Scientist: The starting design is an antibody Fv against the FKBP-type domain of mouse peptidyl-prolyl isomerase FKBP7.

Target: GDLLNAHYDGYLAKDGSKFYCSRTQDEGHPKWFVLGVGHVIKGLDIAMMDMCPGEKRKVIIPPSFAYGKEGYAEGKIPPNATLMFEIELYAVT

Starting design: VH: QVQLVQSGAEVKKPGSSVKVSCKASGYTFTVDIRHWVRQAPGQGLEWIGYIVLSVGYTEYNQKFKDKATITADESTNTAYMELSSLRSEDTAVYYCARVDNSLWYWGQGTLVTVSS VL: DIQMTQSPSTLSASVGDRVTITCSASSSLSYVHWYQQKPGKAPKLLIYTTSKLHSGVPARFSGSGSGTEFTLTISSLQPDDFATYYCHQTDDLPQTFGQGTKVEVK

Predicted structure:
Amino acid sequence: GDLLNAHYDGYLAKDGSKFYCSRTQDEGHPKWFVLGVGHVIKGLDIAMMDMCPGEKRKVIIPPSFAYGKEGYAEGKIPPNATLMFEIELYAVT
Amino acid sequence: QVQLVQSGAEVKKPGSSVKVSCKASGYTFTVDIRHWVRQAPGQGLEWIGYIVLSVGYTEYNQKFKDKATITADESTNTAYMELSSLRSEDTAVYYCARVDNSLWYWGQGTLVTVSS
Amino acid sequence: DIQMTQSPSTLSASVGDRVTITCSASSSLSYVHWYQQKPGKAPKLLIYTTSKLHSGVPARFSGSGSGTEFTLTISSLQPDDFATYYCHQTDDLPQTFGQGTKVEVK
Repeated sequence: GDLLNAHYDGYLAKDGSKFYCSRTQDEGHPKWFVLGVGHVIKGLDIAMMDMCPGEKRKVIIPPSFAYGKEGYAEGKIPPNATLMFEIELYAVT
Repeated sequence: QVQLVQSGAEVKKPGSSVKVSCKASGYTFTVDIRHWVRQAPGQGLEWIGYIVLSVGYTEYNQKFKDKATITADESTNTAYMELSSLRSEDTAVYYCARVDNSLWYWGQGTLVTVSS
Repeated sequence: DIQMTQSPSTLSASVGDRVTITCSASSSLSYVHWYQQKPGKAPKLLIYTTSKLHSGVPARFSGSGSGTEFTLTISSLQPDDFATYYCHQTDDLPQTFGQGTKVEVK
């Protein structure tokens, strides 16, 4: 339920292609979101639960904690894709 | 300009093991992913697995999970593949490849010959 | 496993010919990559994501297709193009390649 402020970039583990970059949105400001309520994929919720403000972390997220066998974004994230995220946490309120 | 340099050719006896190295030089990318692919003499290409260097995450072709072990040393930009319990069927050229946003850059290959 | 079947397995052609190689997948794919390989050499990327030409690859090479059917075309075969060609899928594990198409001089 905490309110977090973070940047995060998402990549496919198989080829390093970037499918998401928070820095290209909202005039480059870090994203605000509520932890644990489905605003982000389950793997990101879990990874950020024990992060501290100022921490940077690289995480591997298996498909069961991401987009599963359905994929996302019309195949940009294929079925059963393992993801790698780079997370930079700025604040927890 | 990315270059992948693999270790030299190896001749091995059945039952032994071999460790092939794959060092990248040139640019370092945010995500460094190394794949291993083999090609038996006169045959096509067969994917073995990959490793994400920064975190050590691996995926394997089920066929090779008891044969190959993929590791890496991020500080030297080097990936390794160890082949165990070598048999004559393991004779092949073993390629490493670096993938950057769907662009595949291949090493020169390492010939591993297993002869009795 | 997704099977990748190339047609033809061997193709005899002359310089100047239009060459078409097809790659059929056992399941629908997002895209394929195409490689050229000459004897004793590593594969070389020609086309990535079905239709994008890799830097330095001559414009006579092109790729197309979707779903389960993909095509590599050489519009006017040159002496440097006699080689073996492979398609490659990365949608599913294990990743798989076509069996190869050898393009040889007629």

How does it sit?

Colleague: Structures and outcomes here are model predictions, untested by experiment. Numbering is sequential along each chain; H: marks heavy, L: light, and target residues have no prefix.

The Fv surrounds the loop carrying A13, K14 and D15. H:I33, H:Y50, H:V52 and H:V99 pack against it, H:H35 and L:T90 hydrogen-bond to K14, and H:N101 and H:S102 to D15. On the neighbouring strands, H:V31 meets Y11 and M84, while H:S54, H:V55 and H:Y57 cover K58 and I60.

Scientist: The first candidate swaps V to T at position H:52, E to M at H:59 and D to H at H:100. Is that deleterious to binding?

Colleague: Yes, it is predicted to be. H:V52 rests on A13, whose methyl may suit threonine's hydroxyl poorly; the other two only graze the target. No reliable pose emerges, so the cause is uncertain.

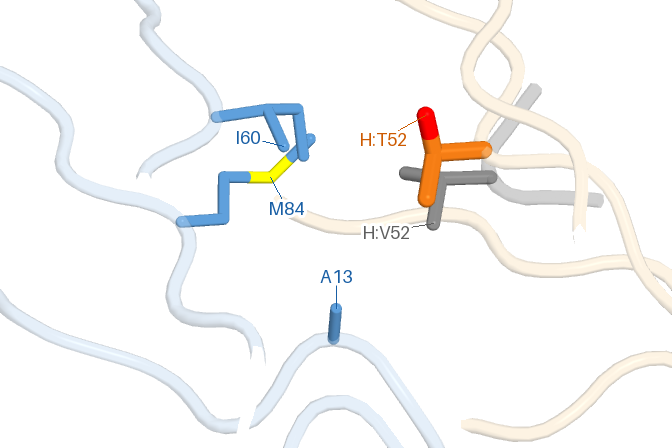
V to T at H:52 near A13, I60 and M84, with old side chains gray, new ones orange and target residues blue. The close-ups each come from a single predicted structure, whose polar contacts are dashed; the text goes by what most predictions agree on, which may be fewer bonds.

Scientist: Is the interaction likely to be reinforced by Y to R at H:50 with T to N at L:90?

Colleague: No, likely badly undermined, and the pose is uncertain. Both original residues hold K14. Arginine could repel that lysine, and asparagine might miss threonine's hydrogen bonds.

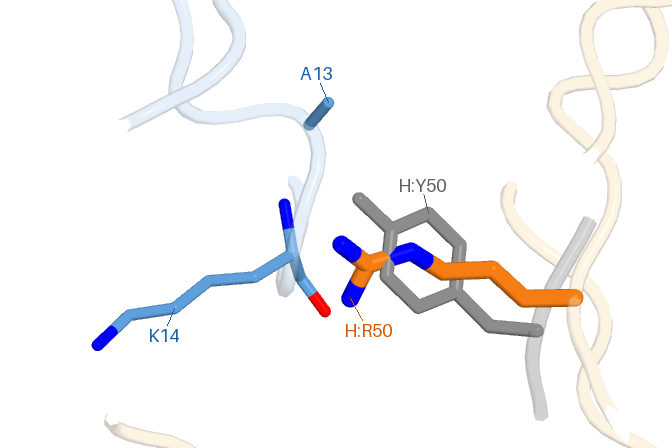
Y to R at H:50, with A13 and K14.

Scientist: Any binding penalty from V to T at H:52, Y to R at H:57 and D to S at H:100?

Colleague: Yes, a large predicted penalty, without a dependable pose. H:Y57 lies on I60 and T82, so this plausibly puts charge on a largely nonpolar patch, though the swaps can't be separated.

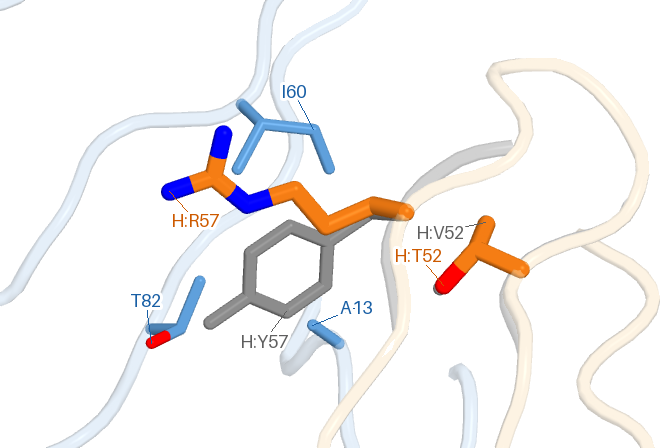
Y to R at H:57 and V to T at H:52, laid onto the earlier pose, with A13, I60 and T82.

Scientist: Does S to A at H:102 outperform the running best?

Colleague: Yes, in the predictions, and it becomes the running best. Serine's hydrogen bond to D15 gives way to a backbone-to-backbone one, while H:N101 loses its packing on S17. Perhaps the small methyl lets this CDR-H3 backbone settle against the loop.

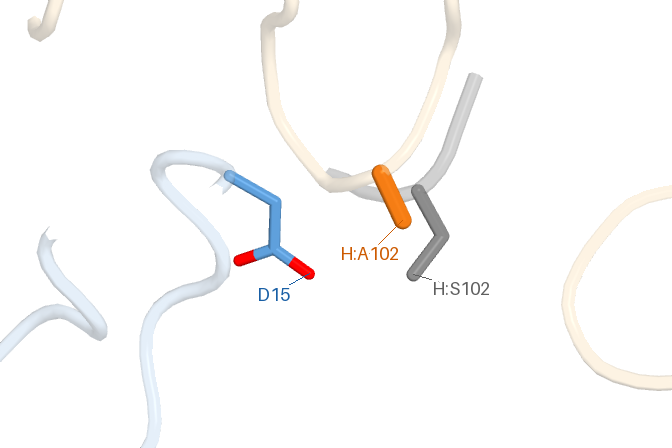
S to A at H:102, with D15.

Scientist: Is Y to F at H:50 with A to P at H:102 a gain or a loss?

Colleague: Seemingly a large loss, with no trustworthy pose modelled. Proline lacks an amide hydrogen and stiffens the backbone, which could spoil the bond to D15. Removing the tyrosine hydroxyl beside A13 and K14 may also matter.

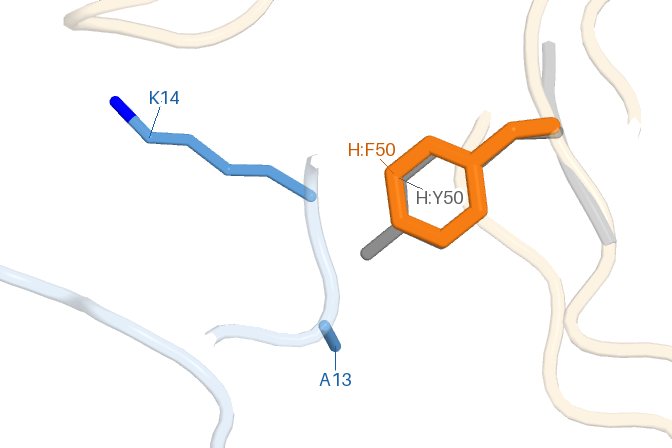
Y to F at H:50, with A13 and K14.

Scientist: Are D to H at H:100, H to F at L:54 and D to Y at L:92 deleterious together?

Colleague: No, they are predicted to be advantageous, and all are kept. H:100 still only brushes D15, L:54 makes no lasting contact, and L:Y92 just reaches P79. Elsewhere, L:D91 gains a salt bridge to K14, and H:T30 a backbone hydrogen bond to K58. Removing an acid near D15 may ease repulsion, but no single swap earns the credit.

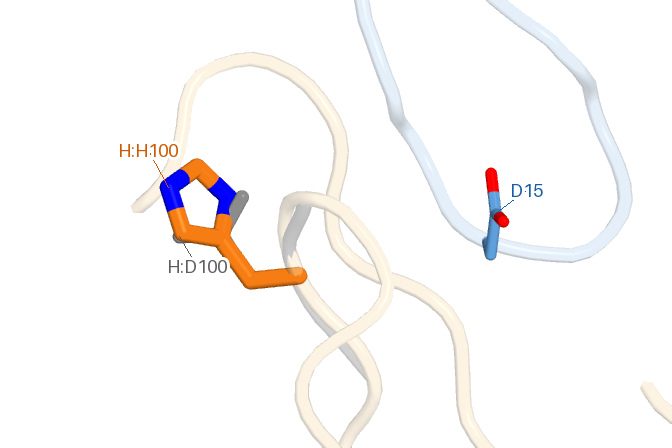
D to H at H:100, with D15.

Scientist: Are I to V at H:33 and N to D at H:101 likely to reinforce the interaction?

Colleague: Yes, likely reinforced, and both carry forward. The smaller valine still packs on K14 and D15, and aspartate keeps the backbone bond to D15. L:Y31 now hydrogen-bonds to K14, and H:T30 trades its K58 bond for packing on Y11. The loop may simply seat better.

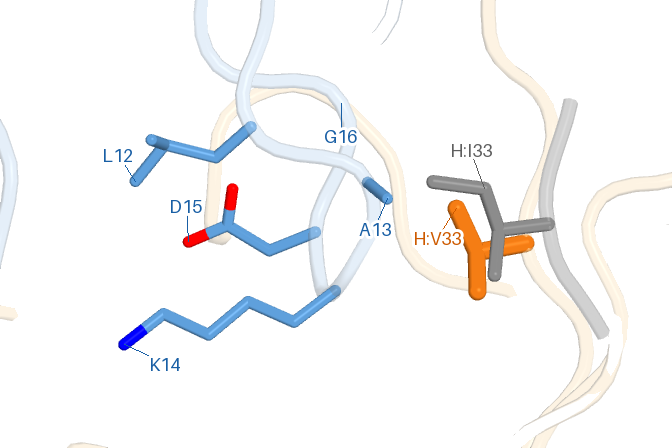
I to V at H:33, with target residues L12 through G16.

Scientist: Any penalty from T to N at H:30, Y to Q at H:50 and S to G at H:54?

Colleague: Yes, a predicted penalty. H:N30 leaves Y11 for a backbone bond to K58, and glycine loses serine's light touch on K58. H:Q50 hydrogen-bonds to A13's backbone, but the ring's packing goes, as does H:V33's on K14. The new bonds apparently don't repay the lost packing.

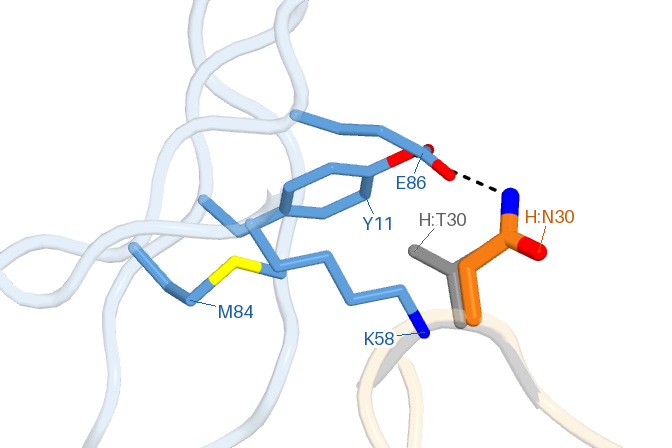
T to N at H:30, with Y11, K58, M84 and E86.

Scientist: Does V to Y at H:99 outperform the running best?

Colleague: No, it underperforms badly in the predictions and yields no convincing pose. Valine sits against D15, probably in a space too tight for an aromatic ring.

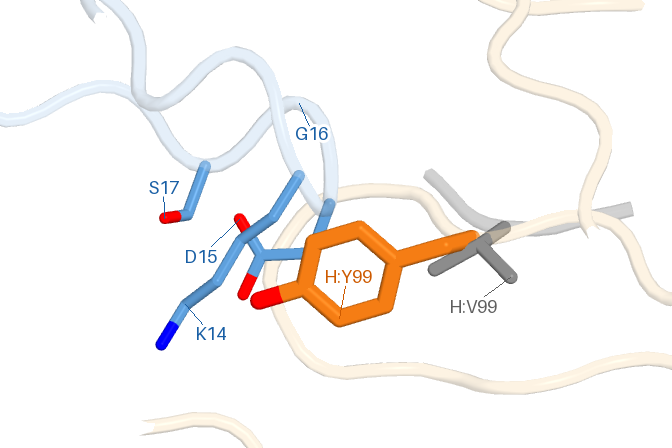
V to Y at H:99, laid onto the earlier pose, with K14 through S17.

Scientist: Gain or loss for D to E at H:101 with S to A at L:30?

Colleague: Seemingly a wash in the model, so neither is kept. Glutamate retains the D15 backbone bond and reaches K18's backbone, while alanine settles on G75, which serine only skims. These peripheral contacts appear to add little.

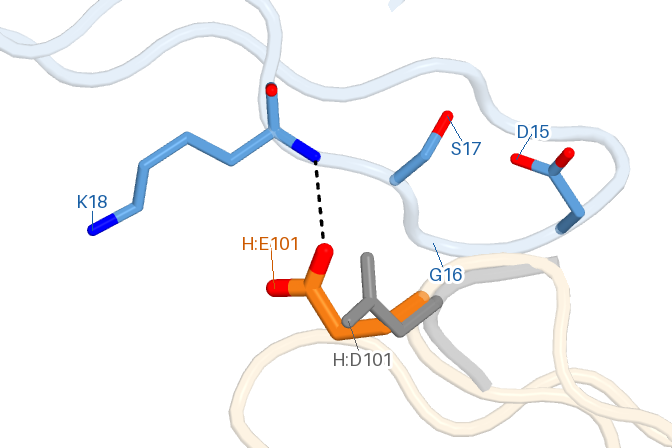
D to E at H:101, with D15 through K18.

Scientist: Is Y to V at L:92 deleterious?

Colleague: No, it is predicted to be neutral, and tyrosine stays. Its ring now packs on P79, which valine doesn't reach, so that contact looks dispensable.

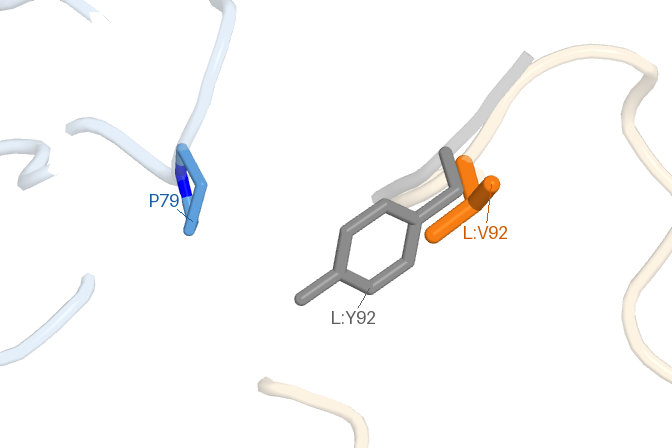
Y to V at L:92, with P79.

Scientist: Would T to Y at H:30, V to R at H:99 and D to S at H:101 reinforce the interaction?

Colleague: No, it is likely much weakened, with the pose unresolved. The original residues touch Y11 and D15. Arginine might seem a partner for D15, but as with tyrosine at H:99, crowding is a plausible problem. The other swaps could contribute.

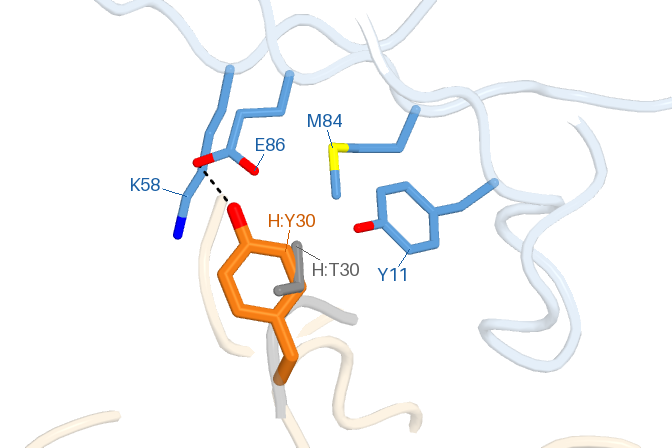
T to Y at H:30, with Y11, K58, M84 and E86.

Scientist: Any penalty from H to E at H:35, Y to V at H:50 and T to Q at L:90?

Colleague: Yes, a heavy one is predicted. H:35 loses its hydrogen bond to K14's backbone, H:50 its packing, and L:90 both hydrogen bonds to K14. The L:D91 salt bridge and H:V33's packing on K14 go too. Much of the pocket around that lysine is undone.

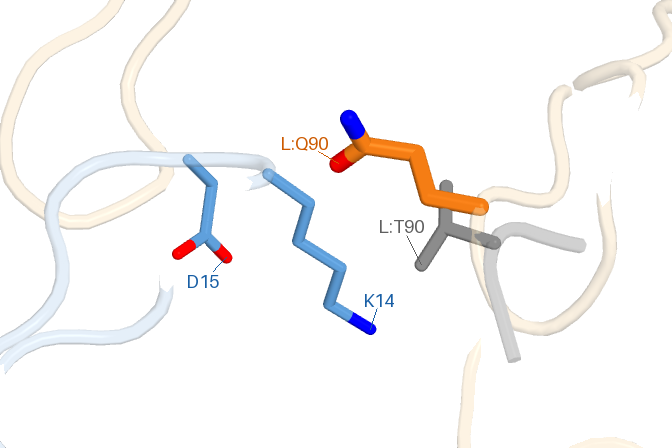
T to Q at L:90, with K14 and D15.

Scientist: Does T to N at H:30 alone outperform the running best?

Colleague: No, they are predicted to perform alike, so threonine stays. Packing on Y11 becomes hydrogen bonding to Y11 and E86, apparently an even trade. That points to H:50 or H:54 in the earlier loss involving this swap.

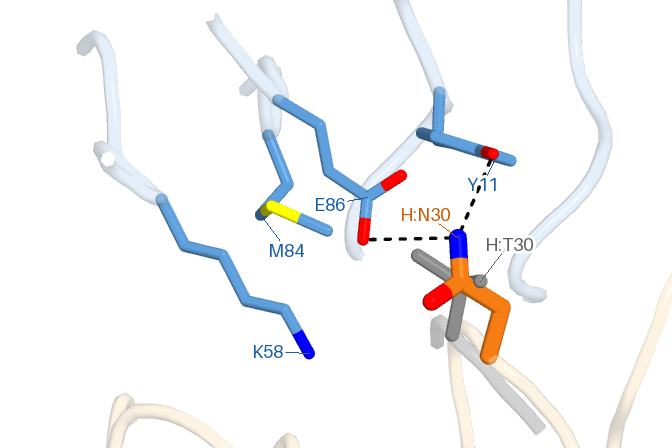
T to N at H:30, with Y11, K58, M84 and E86.

Scientist: Gain or loss for V to M at H:31 with T to D at L:90?

Colleague: Seemingly neither in the predictions, and the running best stands. Methionine covers Y11, G16 and M84 as valine does. Aspartate keeps the backbone bond to K14 and adds a salt bridge, but L:D91 loses its own and the new charge lies near D15. These effects may cancel.

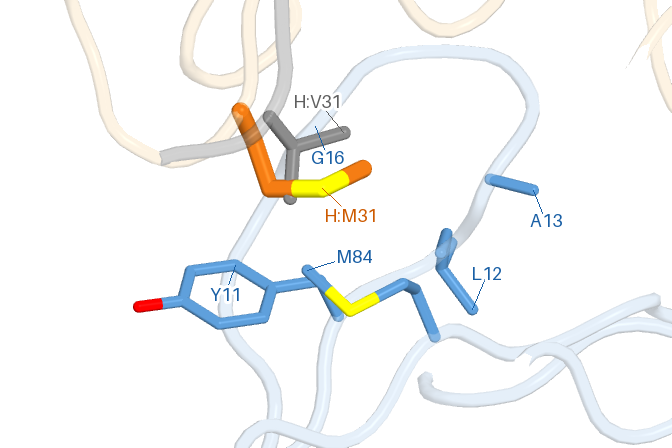
V to M at H:31, with Y11, G16 and M84.

Scientist: Is Y to D at H:50 deleterious?

Colleague: Yes, according to the model. Aspartate scarcely reaches K14, whereas tyrosine packs on both it and A13. A complementary charge seems no substitute for the ring.

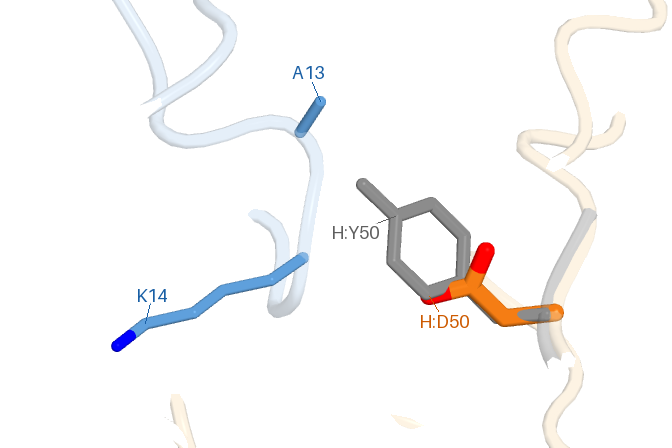
Y to D at H:50, with A13 and K14.

Scientist: Are V to L at H:52, A to L at H:102 and T to E at L:90 likely to reinforce the interaction?

Colleague: No, it is likely severely undermined. The leucines add packing, H:52 on M84 and H:102 on D15 and S17. Glutamate forms a salt bridge with K14, but loses threonine's backbone bond and packing and sits near D15, while L:D91's bridge disappears. The larger side chains may unseat the loop despite their added contacts.

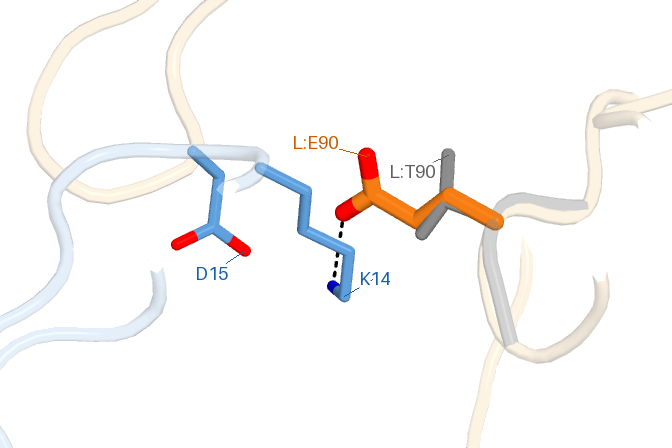
T to E at L:90, with K14 and D15.

Scientist: Which design is best overall?

Colleague: The one carrying H:V33, H:H100, H:D101, H:A102, L:F54 and L:Y92. It is predicted to bind far better than the start, with a confidently modelled interface.

Final design: VH: QVQLVQSGAEVKKPGSSVKVSCKASGYTFTVDVRHWVRQAPGQGLEWIGYIVLSVGYTEYNQKFKDKATITADESTNTAYMELSSLRSEDTAVYYCARVHDALWYWGQGTLVTVSS VL: DIQMTQSPSTLSASVGDRVTITCSASSSLSYVHWYQQKPGKAPKLLIYTTSKLFSGVPARFSGSGSGTEFTLTISSLQPDDFATYYCHQTDYLPQTFGQGTKVEVK

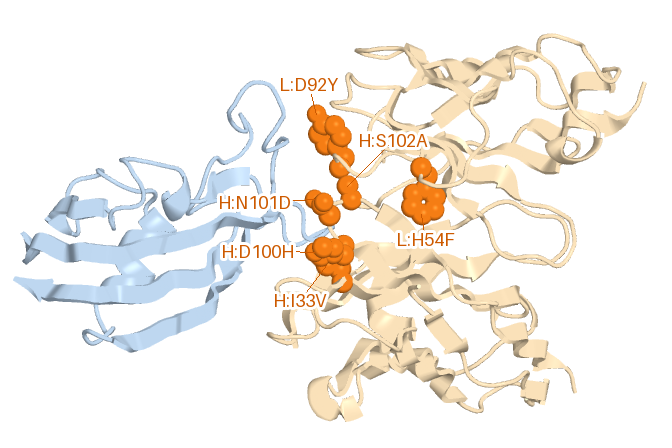
The final complex, target pale blue and binder pale orange, with side chains changed from the start as orange spheres.

Scientist: What does this target want from a binder?

Colleague: The predictions favor a close fit around A13, K14 and D15. For K14, they favor tyrosine's ring at H:50, hydrogen bonds from H:H35, L:Y31 and L:T90, and a salt bridge from L:D91. For D15, they favor compact residues, valine at H:33 and H:99 and alanine at H:102, with backbone bonds from H:101 and H:102. Nonpolar packing from H:31, H:52, H:55 and H:57 completes the interface, while H:30, H:101 and L:92 tolerate some variation.

They disfavor bulk at H:99 and replacing H:Y50. From combined swaps, and so less certainly, they also disfavor proline or leucine at H:102, polar replacements at H:52 or H:57, and long side chains at L:90.